User: The target is a STAS domain-containing protein from Psittacicella: MYTIDLQEGVVTFNNDLTHSTVATLEKNVDQIINELKSVKTATVSFDFSKCESVDTSGFALILVLLRKVEDDKALKTKEVHLQAAERIKVFASLYDLTEFLNKYF
The starting design is an 84-residue minibinder: SEVEEIKQEVEQSLYNLRRLMETGTKPVYEIAEILLRNLIRRLRRLAEFYRGRGEEKEARELEALVEKARRLYEEARRKREAAA
How does it sit?

Expert: Two binder helices lie against the target. Binder Leu20, Ile31, Leu35 and Leu39 cover a largely nonpolar patch that includes target Ala60, Leu61, Leu63, Val64 and Tyr95. Around it, binder Asn16 hydrogen-bonds to target His19 and Asp55, while binder Glu30 and Arg41 pair with target Arg67 and Asp96. All structures and outcomes here are computed predictions, not measurements.

User: With that as the baseline, what does p.Leu17His do?

Expert: Predicted affinity decreases. Like leucine, this first-helix histidine rests against target Thr56, and it adds a hydrogen bond to target Tyr95. However, binder Asn16 loses target His19, suggesting that the polar ring unsettles its neighbors.

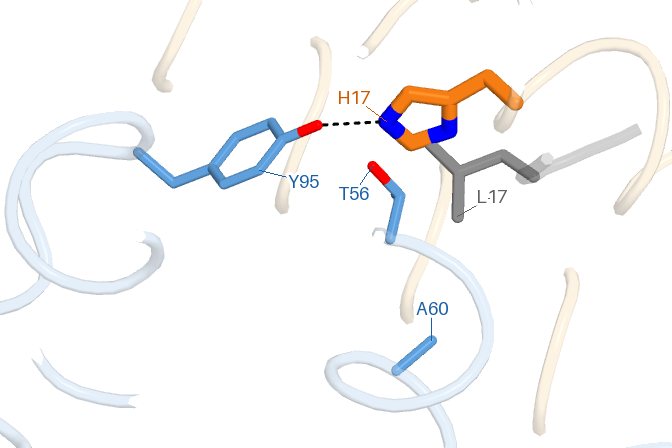
The edit p.Leu17His, old side chain gray and new orange, with target Thr56, Ala60 and Tyr95 in blue. Throughout, dashed lines are the polar contacts of just the one model drawn; the text goes by what most predictions agree on, which may be fewer bonds.

User: And p.Arg41Gly, in the second helix?

Expert: The mutant is level by the score. The salt bridge to target Asp96 passes to binder Arg45, which may compensate. The baseline stays.

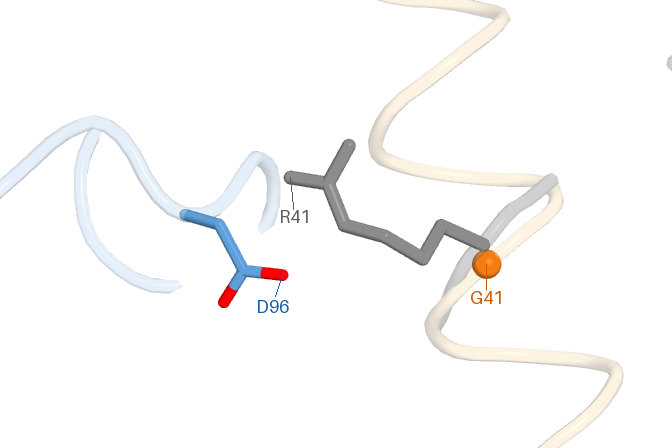
The edit p.Arg41Gly beside target Asp96.

User: What about p.Thr23Lys?

Expert: Predicted affinity is essentially unchanged. This first-helix threonine only grazes target Ala23 and Glu26, and lysine brushes the glutamate without forming a salt bridge.

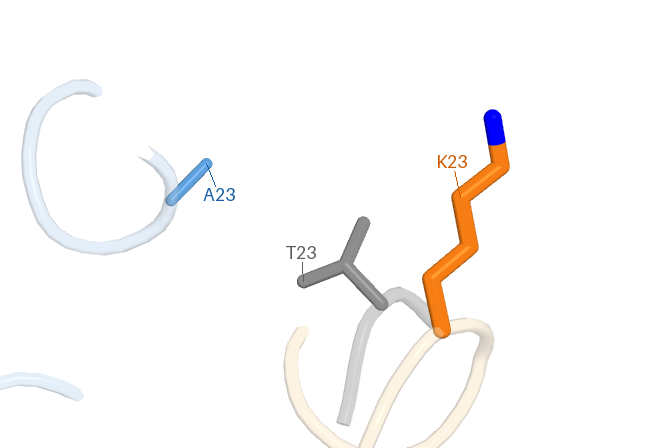
The edit p.Thr23Lys near target Ala23.

User: How does p.Asn16Ser fare?

Expert: It comes out ahead in the prediction and becomes the baseline. Serine gives up asparagine's hydrogen bonds to target His19 and Asp55, but stays against both and bonds to the backbone of target Ser57. Binder Tyr15 also settles against target His19. The shorter side chain probably lets the first helix fit more closely.

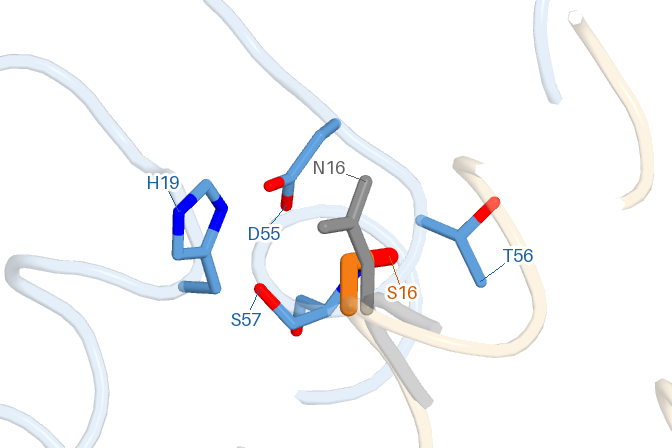
The edit p.Asn16Ser among target His19, Asp55, Thr56 and Ser57.

User: What happens with p.Ile31Leu?

Expert: Predicted affinity decreases sharply. From the second helix, isoleucine touches target Ala60, Leu63 and Val64. Leucine loses Val64, as does binder Pro27, and binder Leu20 loses target Val22, although binder Ser16 gains hydrogen bonds. Moving the side chain's branch outward seems to spoil the nonpolar fit.

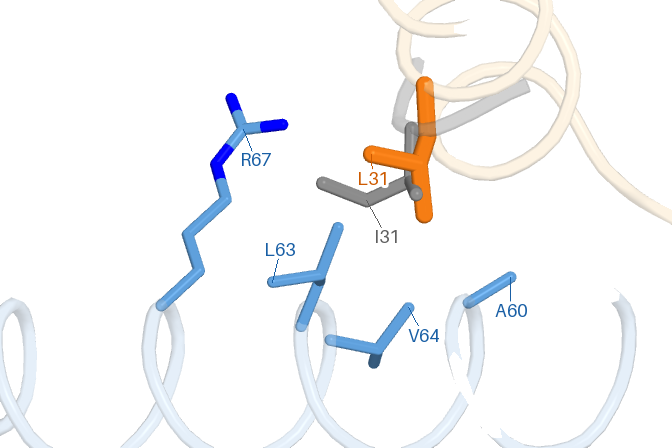
The edit p.Ile31Leu with target Ala60, Leu63, Val64 and Arg67.

User: And p.Ser16Gln, p.Leu17Arg, p.Thr23Arg and p.Asn38Tyr together?

Expert: This mutant is far inferior by the score. It cannot be placed reliably, so its contacts are unknown. Larger side chains might crowd target Asp55 and Thr56, or cost binder Asn38's bond to the target Tyr95 backbone, but no single edit can be blamed.

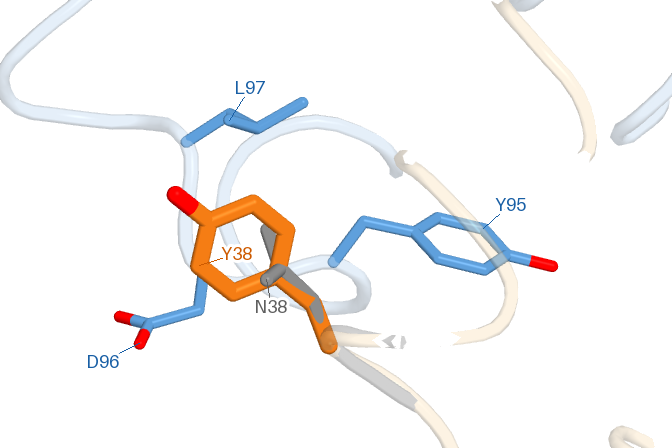
The edit p.Asn38Tyr, overlaid on the baseline's pose, with target Tyr95, Asp96 and Leu97.

User: What of p.Ser13Gly, p.Arg19Lys, p.Leu35Ile and p.Lys57Arg?

Expert: The set is computed to be favorable, and all four edits join the baseline. In the second helix, Ile35 keeps target Phe59, Ala60 and Tyr95 and adds Leu63, which leucine did not reach in the previous baseline. Binder Gly13 gives up hydrogen bonds to target Thr56 and Tyr95, binder Lys19 stays against target His19, and binder Arg57 has no lasting contact. Fuller nonpolar packing may explain the gain, though no edit is isolated.

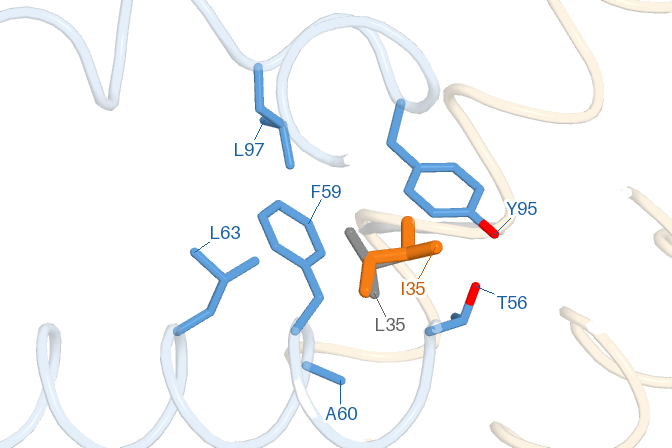
The edit p.Leu35Ile facing target Phe59, Ala60, Leu63 and Tyr95.

User: How about p.Thr25Gly, in the loop between those helices?

Expert: It is computed to be neutral and is not kept. Threonine's hydrogen bond to target Glu26 disappears, so that bond appears to contribute little.

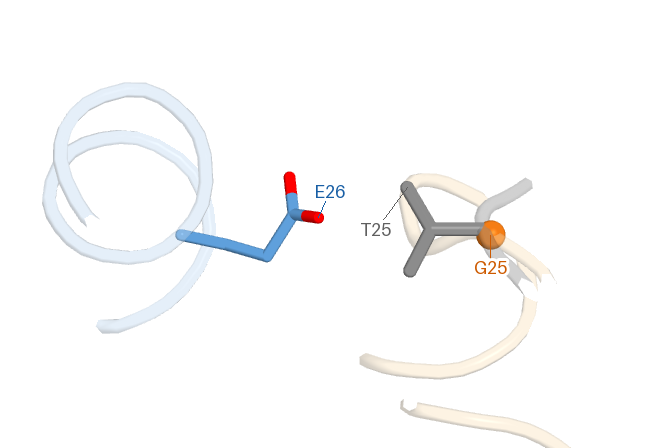
The edit p.Thr25Gly beside target Glu26.

User: What do p.Leu17Gln, p.Leu20Glu, p.Asn38Leu and p.Arg41Lys do?

Expert: They come out far behind in the prediction, with no dependable binding arrangement. In the baseline, Leu20 nestles among target Val22, Ser57, Ala60 and Leu61, where burying a charge would probably be costly. Leucine at binder position 38 also lacks a hydrogen-bonding side chain. The individual effects remain unresolved.

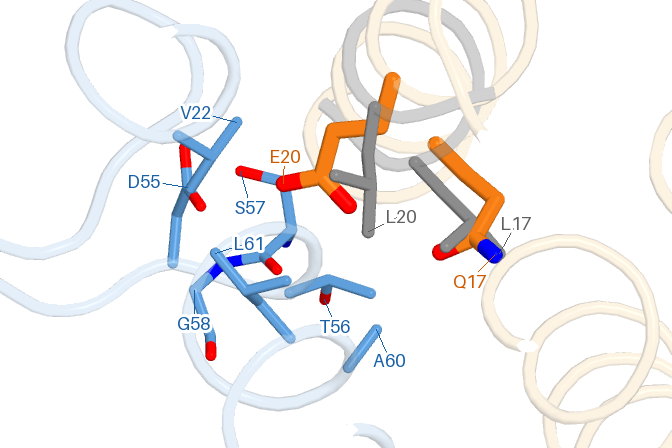
The edits p.Leu20Glu and p.Leu17Gln, overlaid on the baseline's pose, with target Val22, Thr56, Ser57 and Leu61.

User: And p.Glu9Ala?

Expert: Predicted affinity holds steady. This first-helix glutamate only skims target Leu94, so little seems lost when alanine falls short of it.

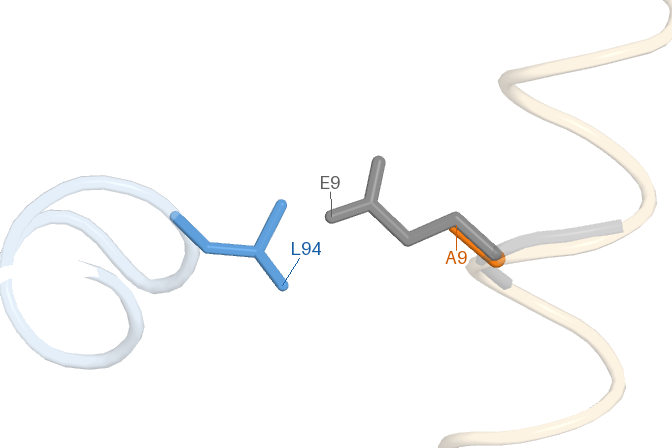
The edit p.Glu9Ala near target Leu94.

User: What about p.Arg42Lys?

Expert: It ties with the baseline in the prediction. Lysine, like arginine, donates hydrogen bonds from the second helix to the backbone of target Ser93 and Leu94, so either apparently serves. Arginine stays.

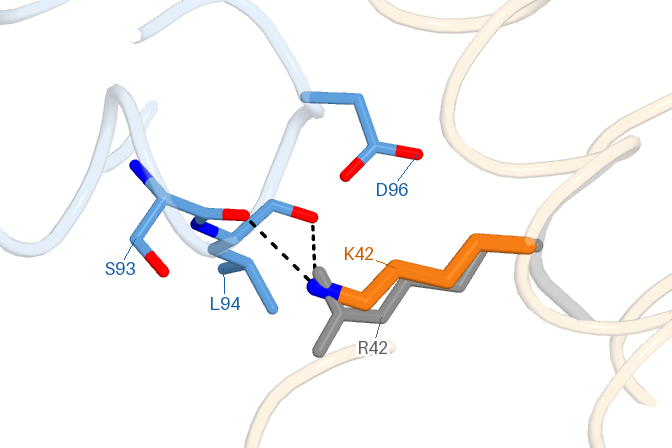
The edit p.Arg42Lys with target Ser93, Leu94 and Asp96.

User: How do p.Tyr15Gln, p.Glu30Gln, p.Ile35Tyr and p.Arg41Gly fare together?

Expert: They are computed to be strongly unfavorable, and no trustworthy complex emerges. The edits remove the ring lying on target His19 and the charges paired with target Arg67 and Asp96, while tyrosine may be too bulky beside target Phe59. Only p.Arg41Gly has a result alone, neutral on an earlier baseline, which points tentatively to the others.

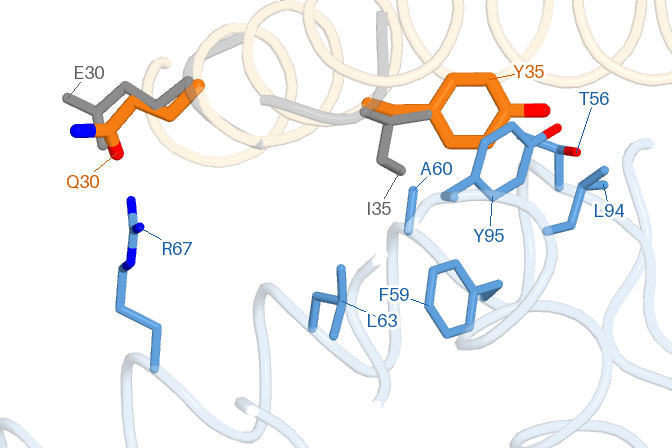
The edits p.Ile35Tyr and p.Glu30Gln, overlaid on the baseline's pose, with target Phe59, Leu63, Arg67 and Tyr95.

User: And p.Gly13Gln, p.Lys19Glu, p.Thr25Val and p.Arg42Lys?

Expert: By the score, this mutant is inferior. Binder Gln13 gains hydrogen bonds to target Thr56, binder Lys42 adds a salt bridge to target Asp96, and binder Glu19 still meets target His19. Meanwhile, binder Val25 cannot hydrogen-bond to target Glu26, and binder Ser16 slips off target His19. These mixed changes do not clearly explain the result.

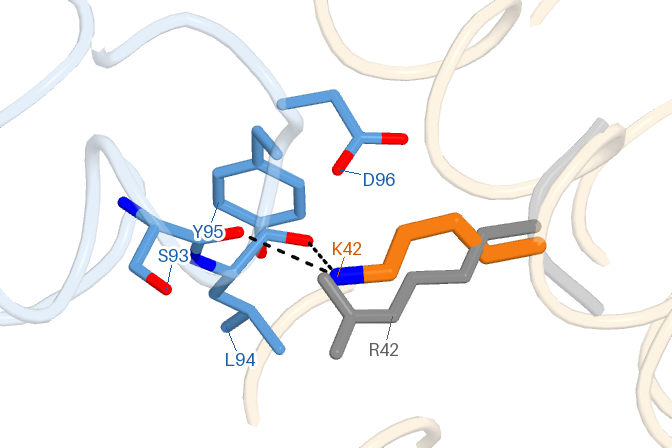
The edit p.Arg42Lys alongside target Ser93, Leu94, Tyr95 and Asp96.

User: What does p.Glu5Arg do?

Expert: The charge reversal is computed to be neutral. Neither side chain engages the target steadily from this early part of the first helix.

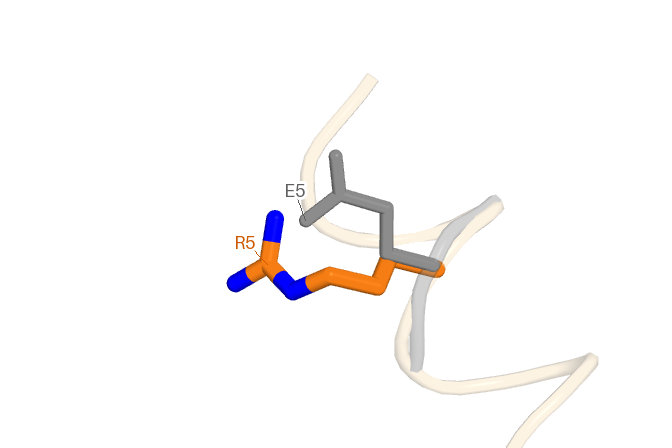
The edit p.Glu5Arg, with no target residue close enough to draw.

User: What about p.Glu9Pro, p.Gln12Met, p.Ile31Val and p.Arg41Asn?

Expert: They come out even in the prediction, leaving the baseline in place. Valine, branched like isoleucine, retains target Ala60, Leu63 and Val64. Binder Arg45 again takes over target Asp96, while binder Pro9 and Met12 make no lasting contact.

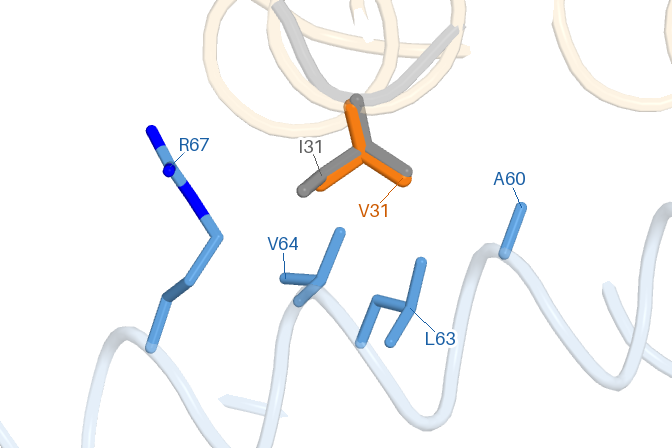
The edit p.Ile31Val facing target Ala60, Leu63, Val64 and Arg67.

User: And p.Arg71Ala?

Expert: Predicted affinity stays about the same. This third-helix position has no stable target contact with either side chain.

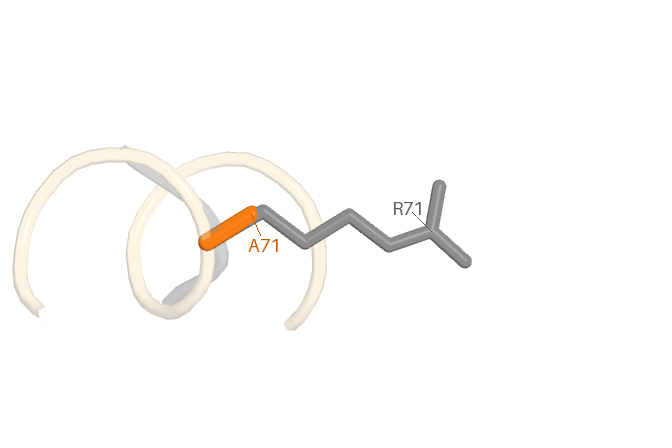
The edit p.Arg71Ala, with no target residue within drawing range.

User: How does p.Val28Ser fare?

Expert: It comes out behind in the prediction. Both side chains only brush target Glu26 and Val64, yet binder Leu20 loses target Val22, and binder Ser16 shifts from target His19 and Asp55 toward Ser57. This second-helix valine may support the binding surface indirectly.

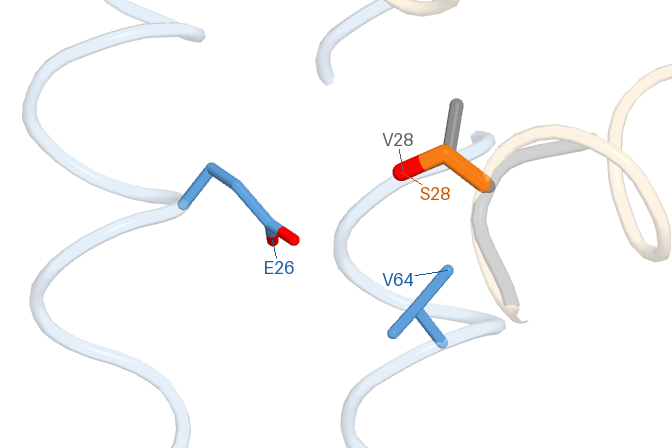
The edit p.Val28Ser near target Glu26 and Val64.

User: Which design is best overall?

Expert: The baseline carrying p.Ser13Gly, p.Asn16Ser, p.Arg19Lys, p.Leu35Ile and p.Lys57Arg is far superior to the start by the score, with a confidently predicted interface: SEVEEIKQEVEQGLYSLRKLMETGTKPVYEIAEIILRNLIRRLRRLAEFYRGRGEEREARELEALVEKARRLYEEARRKREAAA

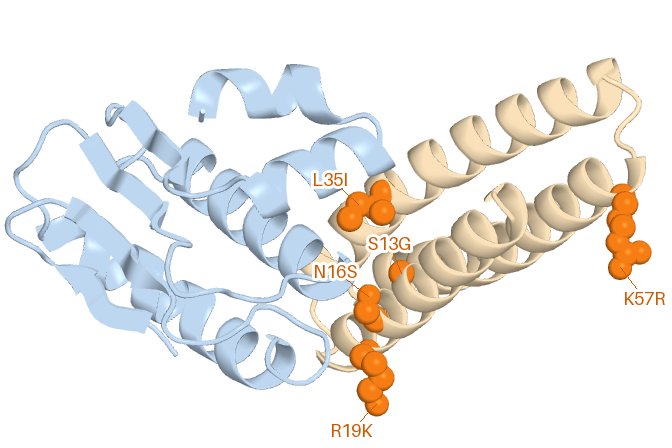
The whole final complex, target pale blue and binder pale orange, with side chains that differ from the start as orange spheres.

User: What does this target want from a binder?

Expert: The predictions favor a closely fitted aliphatic center: binder Leu20, Ile31 and Ile35 over target Val22, Phe59, Ala60, Leu61, Leu63 and Val64, flanked by binder Leu17 and Leu39 on target Thr56 and Tyr95. Binder position 31 appears to prefer branching near the backbone, position 16 a small polar serine, and position 28 a supporting valine.

At the rim, the favored design pairs binder Glu30 with target Arg67 and offers binder Asn38 and Arg42 as hydrogen-bond donors to the backbone of target Ser93 through Tyr95. Lysine also serves at 42, while positions 30 and 38 are never changed alone. Binder positions 5, 9, 23, 25, 41 and 71 tolerate the single edits tried.

The predictions argue against histidine at binder position 17, serine at 28 and especially leucine at 31. Less certainly, since those edits come in groups, they also disfavor putting charges or bulky side chains into the nonpolar center.